Scientist: What surface does this nanobody cover on its target, the PurS subunit of phosphoribosylformylglycinamidine synthase from Actinomycetes?

The target sequence is: MPVPVAAAGKLLDVRCPSPGASTTTEEQHVARVVVEVMPKAEILDPQGQAITGALSRLGFAGVTDVRQGKRFELEVDGSVGDEELEKIAESLLANTVIEDWAIRRIDGDA

The starting nanobody is: QVQLVETGGGLVQAGGSLRLSCAASGSTFIIYRMGWFRQAPGKEREFVATINYSGSEIYYADSVKGRFTISRDNGKNMVYLQMHSLKPEDTAIYYCAANTRSGEPTEERFAYWGQGTQVTVSS

Predicted starting complex, target first:
């Protein structure tokens, strides 16, 4: 099912025996990237506030605030640059009106 | 924990040039925003320049526009401040600052600060 996108087996879309992807001399690098998305500090987080209240009622009074966010894990190859990662986070993963994002690299693209 | 180390300060004659560098280390996060601030003796620290990760947002203080240029090298986690046409009033300790999260480029948003490098402009 997963045909390598560099496209070996089907040829006429890629038929010019143009093994473009297959002629690269450089090894593809696969890396893992994490995008963490949190509500901006000034934005109300209703789920976090509900959890904070429940924790107080359950006797965990030392927890004075809870804020909830999203974590996205991306697997990328060498064609995905840093500007593209920023654009992905800003345009698709975070609502930048109410959320901030941070991008973290997980070592493995050596 | 991001650590920032500034280099390139020194003594220069008025009208001269210097290039400051700042190296960031210790972060697994992309350092979204980097910037420069300065503090002259007896004055409050003031904003100089800032740049986001892609370089699409660059801001300068009015007092340095046209004379200073901020740039960055994301592969090396470096930010630079190229200073031309230096004046005695540019004399200050210059601080590198950074933040790993997106958001507005206000001073309170910079979470990490270097120890500073002295720039002295003699008349």
């Amino acid at each position: 099912m997963p045909v390598p996108v560099a496209a070996a087996g089907k040829l006429l879309d890629v038929r010019c025996p143009s093994p473009g992807a297959s002629t690269t001399t450089e090894e593809q690098h696969v890396a893992r990237v994490v995008v963490e998305v949190m509500p901006k500090a000034e934005i109300l987080d209703p789920q976090g506030q509900a959890i904070t209240g429940a924790l107080s009622r359950l006797g965990f009074a030392g927890v004075t605030d809870v804020r909830q966010g999203k974590r996205f894990e991306l697997e990328v190859d060498g064609s995905v640059g840093d500007e593209e990662l920023e654009k992905i986070a800003e345009s698709l993963l975070a609502n930048t009106v109410i959320e901030d994002w941070a991008i973290r690299r997980i070592d493995g693209d050596a | 924990q991001v650590q920032l180390v500034e280099t390139g300060g020194g003594l220069v004659q008025a009208g001269g040039s210097l290039r400051l560098s700042c190296a960031a280390s210790g972060s697994t996060f992309i350092i979204y925003r980097m910037g420069w601030f300065r503090q002259a003796p007896g004055k409050e620290r003031e904003f100089v320049a800032t740049i986001n990760y892609s370089g699409s947002e660059i801001y300068y203080a009015d007092s340095v526009k046209g004379r200073f240029t901020i740039s960055r090298d994301n592969g090396k986690n470096m930010v630079y401040l190229q200073m031309h046409s230096l004046k005695p009033e540019d004399t200050a300790i210059y601080y590198c600052a950074a933040n790993t999260r997106s958001g507005e480029p206000t001073e309170e948003r910079f979470a990490y600060w270097g120890q500073g490098t002295q720039v002295t402009v003699s008349s």

Colleague: It covers two strands, a neighbouring helix rich in acidic residues, and part of a loop. The structures and binding effects here are all computed, not measured. Numbering runs sequentially along each chain, without an antibody scheme.

Binder Ile30 in CDR1 and Ser102 in CDR3 form backbone hydrogen bonds with target Ile103 and Trp101, respectively, while CDR2 meets the helix.

Scientist: What would you expect Ser102Ile in the binder to do to binding?

Colleague: Probably weaken it greatly. Besides pairing backbones with target Trp101, the serine packs against that residue and hydrogen-bonds to its backbone through the hydroxyl. With isoleucine, no reliable binding arrangement emerges. A larger, branched side chain may not fit so close to the strand. Serine stays.

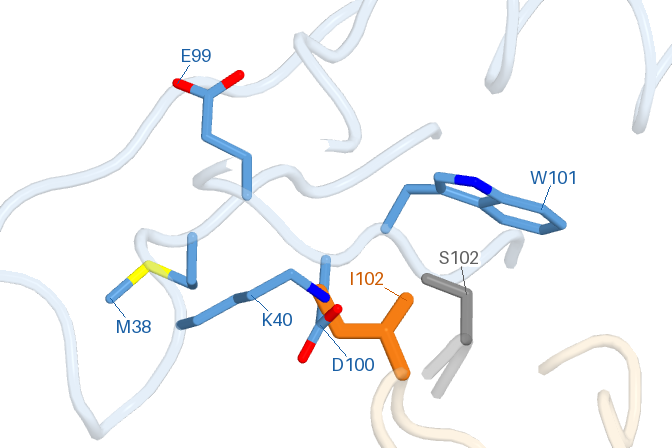
Ser102Ile is overlaid on the earlier pose, with the old side chain gray, the new one orange, and target residues, including Asp100 and Trp101, blue. Only one of the repeated predictions is pictured each time, with dashes for its possible hydrogen bonds; a bond that most other predictions lack is treated as absent in the text.

Scientist: Does the Ser54Gly variant gain or lose affinity?

Colleague: Neither; predicted affinity is about the same. This CDR2 position loses its packing against target Glu83 but keeps its backbone hydrogen bond to target Glu86, and binder Tyr53 picks up the Glu83 contact. The serine side chain seems to contribute little. The replacement is not kept.

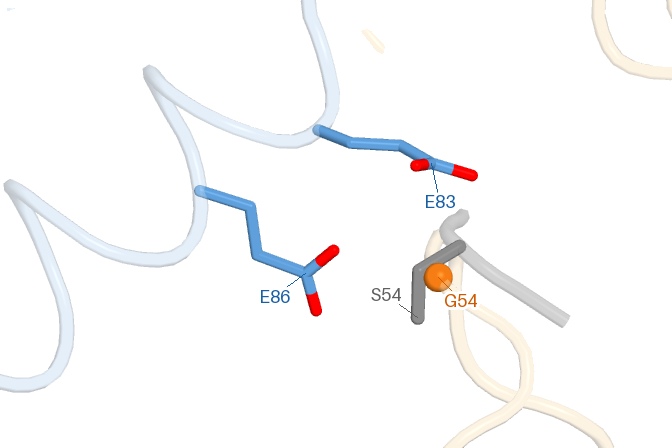
Ser54Gly is shown beside target Glu83 and Glu86.

Scientist: True or false: Ser54Arg strengthens binding.

Colleague: True, predicted binding improves. Arginine gives up serine's contacts with target Glu83 and Glu86, lying instead against target Lys87 and forming a salt bridge with Glu90. A long, positive side chain plausibly suits this acidic helix. The pose also shifts: binder Ile30 and Tyr53 gain helix contacts, although Tyr53 loses its hydrogen bond to target Asp82 and binder Phe29 leaves target Glu36. This becomes the working design, against which the next step is judged.

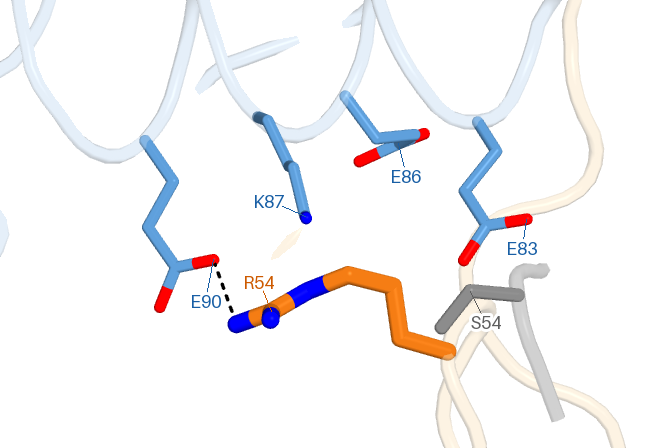
Ser54Arg is shown with target Glu83, Glu86, Lys87 and Glu90.

Scientist: What should Tyr53Trp do, next door in CDR2?

Colleague: Probably weaken binding. Both rings rest against target Asp82, Glu83 and Glu86, and tryptophan adds a hydrogen bond to Glu86. However, the pose moves and binder Ile30 loses contact with that glutamate. Accommodating the bigger ring may cost more than the new bond repays. Tyrosine stays.

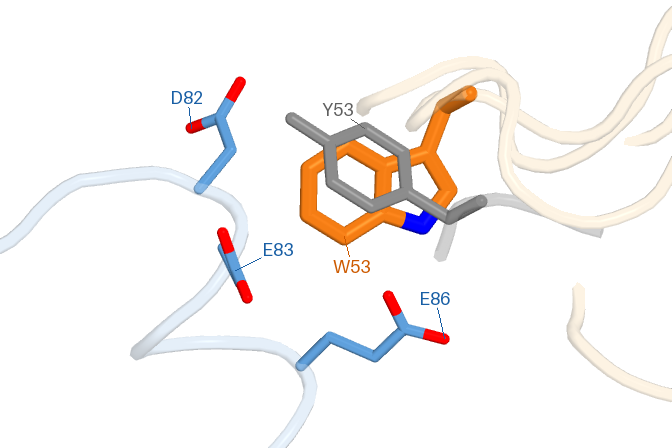
Tyr53Trp is shown with target Asp82, Glu83 and Glu86.

Scientist: Does Gly103Pro, in CDR3, gain or lose affinity?

Colleague: It is predicted to lose a great deal. Glycine only grazes target Lys40 and Asp100, yet the proline variant cannot be placed with confidence. The loop may need glycine's small size or backbone freedom beside binder Ser102, so glycine remains.

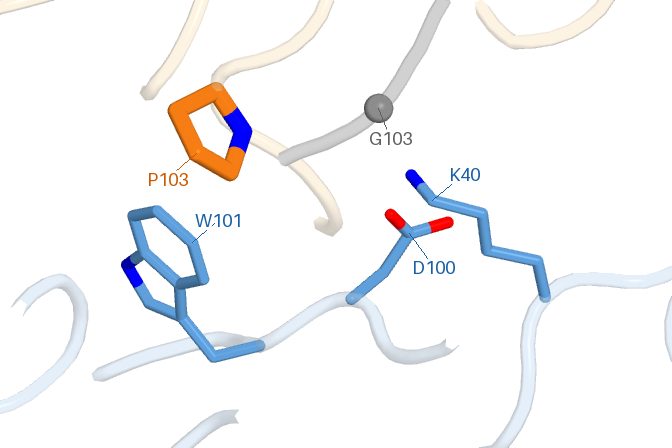
Gly103Pro is overlaid on the earlier pose near target Lys40, Asp100 and Trp101.

Scientist: True or false: Phe29Tyr strengthens binding.

Colleague: True, modelled binding improves. This CDR1 phenylalanine lies against target Ala102 and Arg104. Tyrosine keeps those contacts, adds packing with target Glu36 and Ile103, and hydrogen-bonds to Glu36 and Arg104. The hydroxyl appears to let the ring use its polar surroundings. Elsewhere, binder Arg54 gains a salt bridge to target Glu86, while binder Ile30 leaves target Leu85 and Glu86. Tyr29 joins Arg54 in the working design.

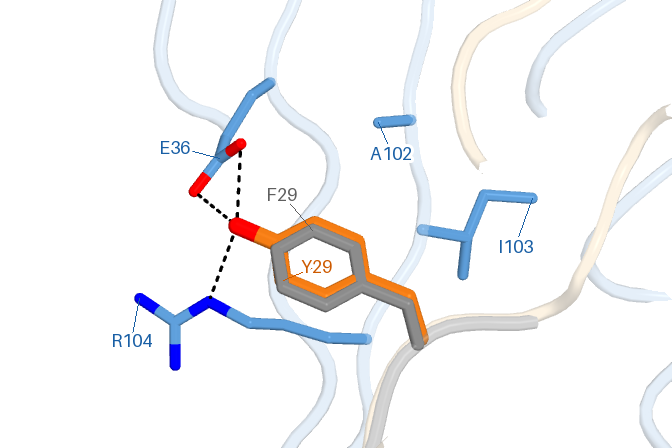
Phe29Tyr is shown with target Glu36, Ala102, Ile103 and Arg104.

Scientist: What would you expect from Arg101Trp, in CDR3?

Colleague: Probably stronger binding. Arginine forms a salt bridge with target Glu36 and touches target Asp100. Tryptophan sacrifices the charge pair but spreads across both strands, over target Glu36, Met38, Asp100, Trp101 and Ala102. That broad coverage seems to outweigh both the salt bridge and binder Tyr29's lost packing against Glu36. The replacement is carried forward.

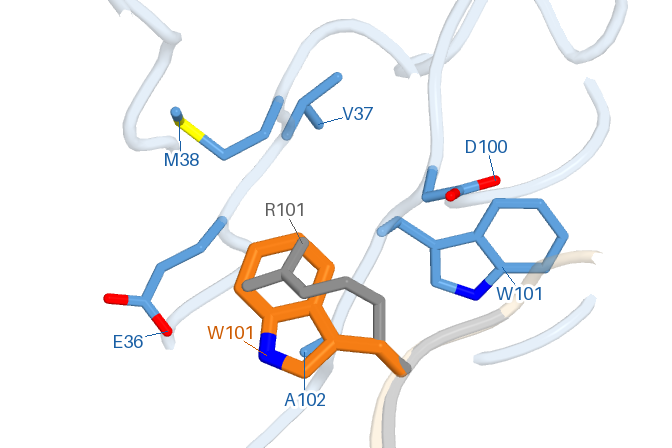
Arg101Trp is shown with target Glu36, Met38, Asp100, Trp101 and Ala102.

Scientist: Does affinity rise or fall with Ser102Phe?

Colleague: Predicted affinity falls sharply. Serine's hydrogen bonds and packing with target Trp101 give way to a complex too uncertain to interpret. A phenyl ring is probably too bulky where the two backbones meet. The working design keeps serine.

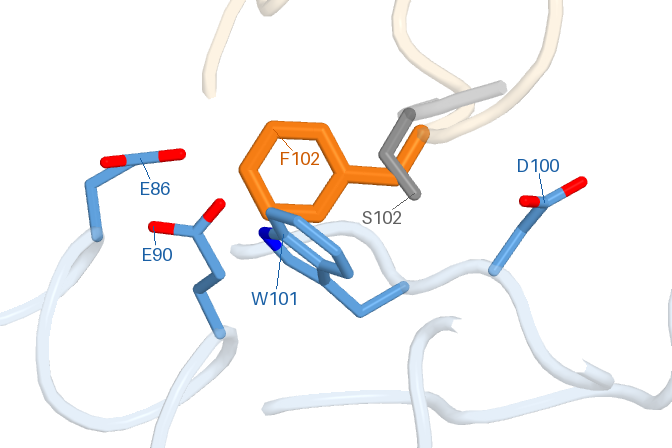
Ser102Phe is overlaid on the earlier pose near target Glu86, Glu90, Asp100 and Trp101.

Scientist: True or false: Tyr53Asp strengthens binding.

Colleague: False; computed binding gets weaker. The ring's packing against target Asp82, Glu83 and Glu86 disappears, and a negative charge now sits near Glu86. Binder Arg54 also loses contact with target Lys87, though binder Ile30 regains target Glu86. Lost packing and repulsion could both contribute, and tyrosine is retained.

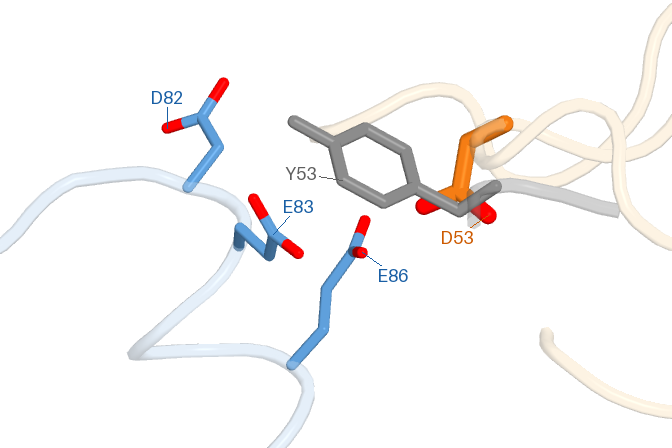
Tyr53Asp is shown with target Asp82, Glu83 and Glu86.

Scientist: What is Ile30Gln likely to do in CDR1?

Colleague: Probably weaken binding substantially. Glutamine preserves the backbone hydrogen bond and packing with target Ile103 but loses isoleucine's contact with target Asp82. Binder Tyr29 also leaves target Ile103, and binder Arg54 sits near the like charge of target Lys87. New helix contacts from binder Tyr32 and Tyr53 apparently cannot compensate. The site seems to prefer a compact hydrophobic side chain, and isoleucine stays.

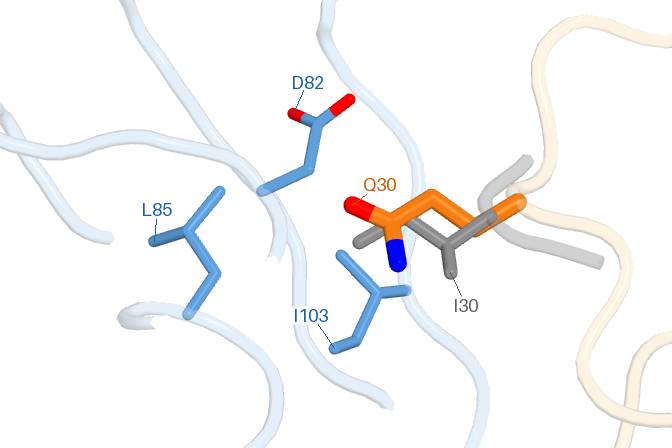
Ile30Gln is shown with target Asp82, Leu85 and Ile103.

Scientist: Does Tyr29Asp gain or lose affinity?

Colleague: It loses heavily in the prediction. Tyrosine hydrogen-bonds to target Glu36 and covers target Ala102, Ile103 and Arg104, whereas the aspartate variant has no dependable placement. Removing the ring and bringing a negative charge toward Glu36 are plausible causes. The replacement is dropped.

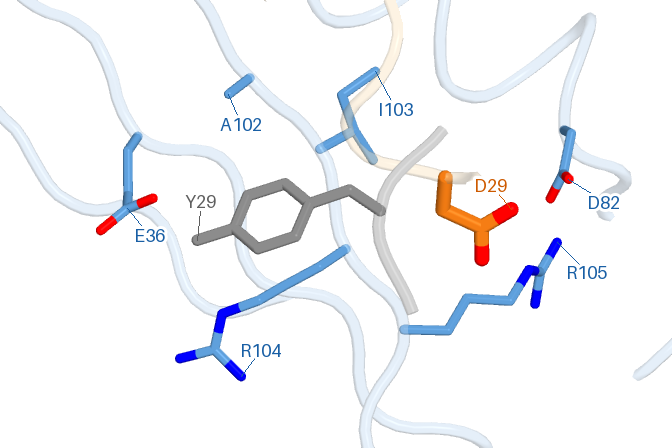
Tyr29Asp is overlaid on the earlier pose near target Glu36, Ala102, Ile103 and Arg104.

Scientist: True or false: Trp101Val in the binder strengthens binding.

Colleague: False; binding is expected to weaken. Tryptophan spans both strands, but valine only brushes target Asp100, Trp101 and Ala102, no longer reaching Glu36 or Met38, and the pose shifts. This suggests that hydrophobicity needs to come with enough surface area here. Tryptophan stays.

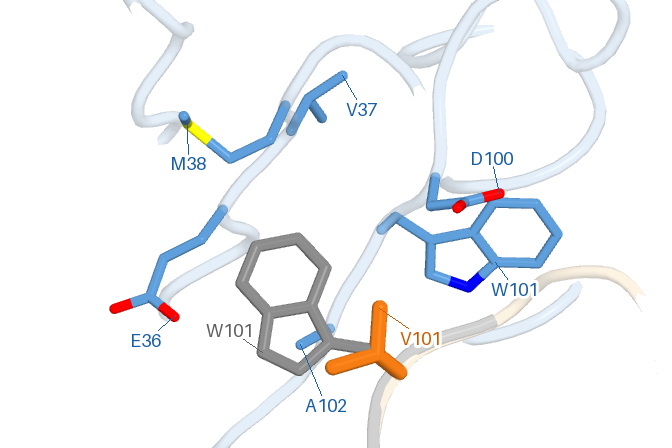
Trp101Val is shown with target Glu36, Met38, Asp100, Trp101 and Ala102.

Scientist: What would you expect Gly103Glu to do?

Colleague: Probably weaken binding severely. Glycine sits lightly against target Lys40 and Asp100. Glutamate could in principle pair with the lysine, but no convincing complex emerges. The difficulty may be fitting a side chain into this part of the loop at all. Glycine is retained.

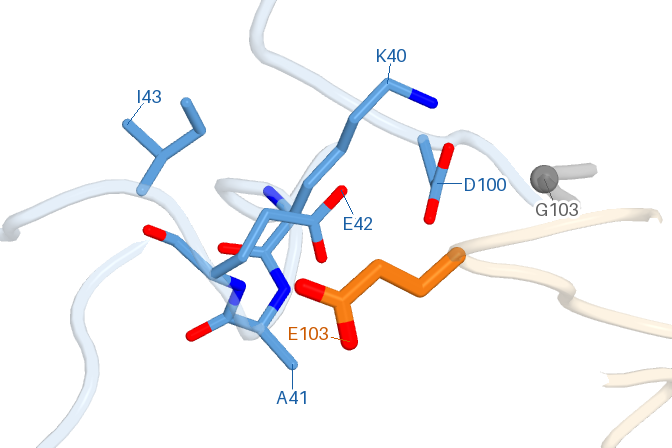
Gly103Glu is overlaid on the earlier pose near target Lys40, Glu42 and Asp100.

Scientist: Does Thr28His, in CDR1, gain or lose affinity?

Colleague: Neither; computed affinity is essentially unchanged. Both residues make a backbone hydrogen bond with target Arg105. Histidine adds contact with target Asp107, but binder Tyr29 loses its hydrogen bond to target Glu36, binder Arg109 loses its salt bridge to target Glu42, and binder Arg54 has the positive charge of target Lys87 close by. These changes may offset each other. Threonine stays.

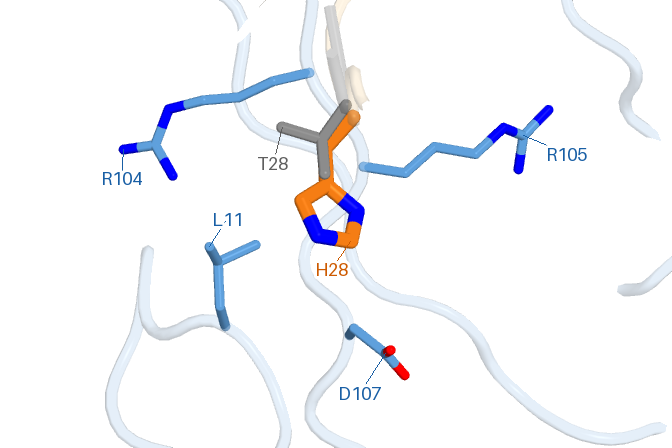
Thr28His is shown with target Arg104, Arg105 and Asp107.

Scientist: True or false: Ser102Asn strengthens binding.

Colleague: False; predicted binding gets much weaker. Asparagine keeps serine's hydrogen bonds and packing with target Trp101 and even adds contact with target Asp100. Elsewhere, binder Tyr32 leaves target Trp101, and binder Arg109 loses its salt bridge to target Glu42. The extra bulk may disturb its neighbours, but the contacts do not fully explain so large a loss. Serine remains.

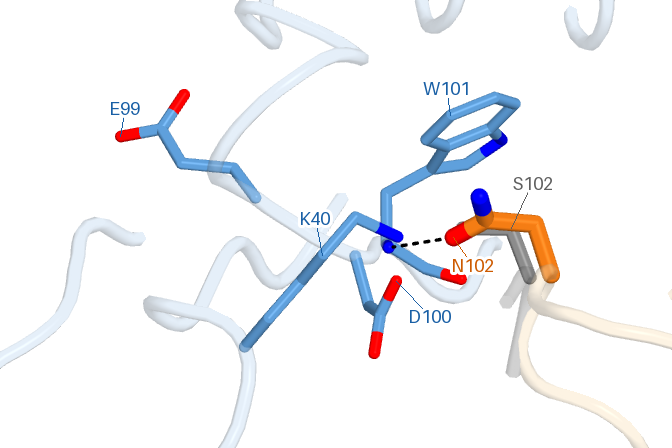
Ser102Asn is shown with target Lys40, Glu99, Asp100 and Trp101.

Scientist: How would you expect Gly103Arg to affect binding?

Colleague: It probably weakens it greatly. In place of glycine's faint contact with target Lys40 and Asp100, there is no trustworthy arrangement to inspect. Since proline and both charges fare badly, limited space or backbone geometry is a likelier cause than charge. The working design is unchanged.

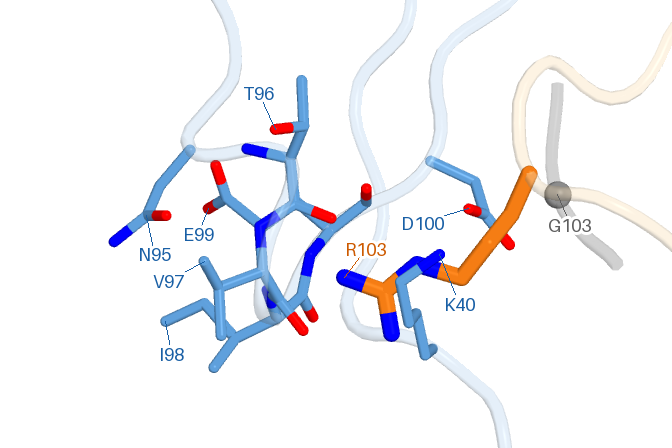
Gly103Arg is overlaid on the earlier pose near target Lys40, Glu99 and Asp100.

Scientist: Does Ile30Phe gain or lose affinity?

Colleague: It is predicted to lose a lot. Isoleucine fits against target Asp82 and Ile103 while pairing backbones with the latter; with phenylalanine, the binder's position becomes uncertain. Taken with the glutamine step, this suggests that shape matters as well as hydrophobicity. Isoleucine is kept.

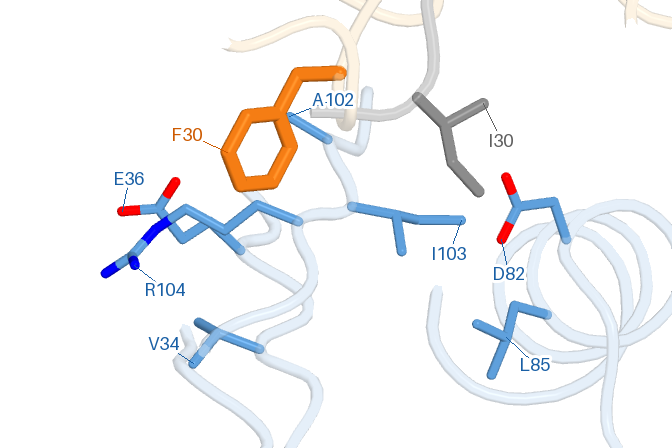
Ile30Phe is overlaid on the earlier pose near target Asp82, Leu85 and Ile103.

Scientist: Which design comes out best overall?

Colleague: The one carrying Phe29Tyr, Ser54Arg and Arg101Trp. It is predicted to bind far better than the start, with moderate confidence in the modelled interface.

Its sequence is: QVQLVETGGGLVQAGGSLRLSCAASGSTYIIYRMGWFRQAPGKEREFVATINYRGSEIYYADSVKGRFTISRDNGKNMVYLQMHSLKPEDTAIYYCAANTWSGEPTEERFAYWGQGTQVTVSS

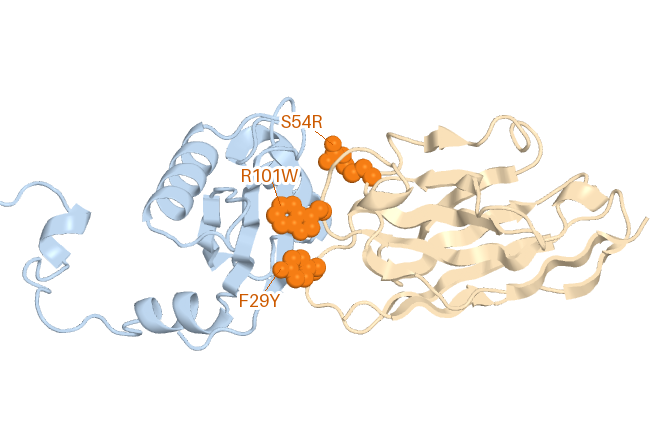
The final complex shows the target in pale blue and the binder in pale orange, with the Phe29Tyr, Ser54Arg and Arg101Trp side chains as orange spheres.

Scientist: So what does this target want from a binder?

Colleague: The predictions favor backbone pairing along its strand, from binder Thr28, Ile30 and Ser102 to target Arg105, Ile103 and Trp101. Over the strands, they favor a hydrogen-bonding aromatic at binder position 29, a compact, branched hydrophobic residue at 30, and a broad aromatic at 101. Against the acidic helix, they favor tyrosine at binder 53 and a long, positive side chain at 54, reaching target Glu86 and Glu90. Binder Tyr32 adds packing against target Trp101, and binder Arg109 pairs with target Glu42 and Asp100, though neither is varied here.

They argue against enlarging binder Ser102 or Gly103, putting aspartate in place of the rings at 29 or 53, shrinking 101 to valine, making 30 polar, or adding bulk at 30 or 53.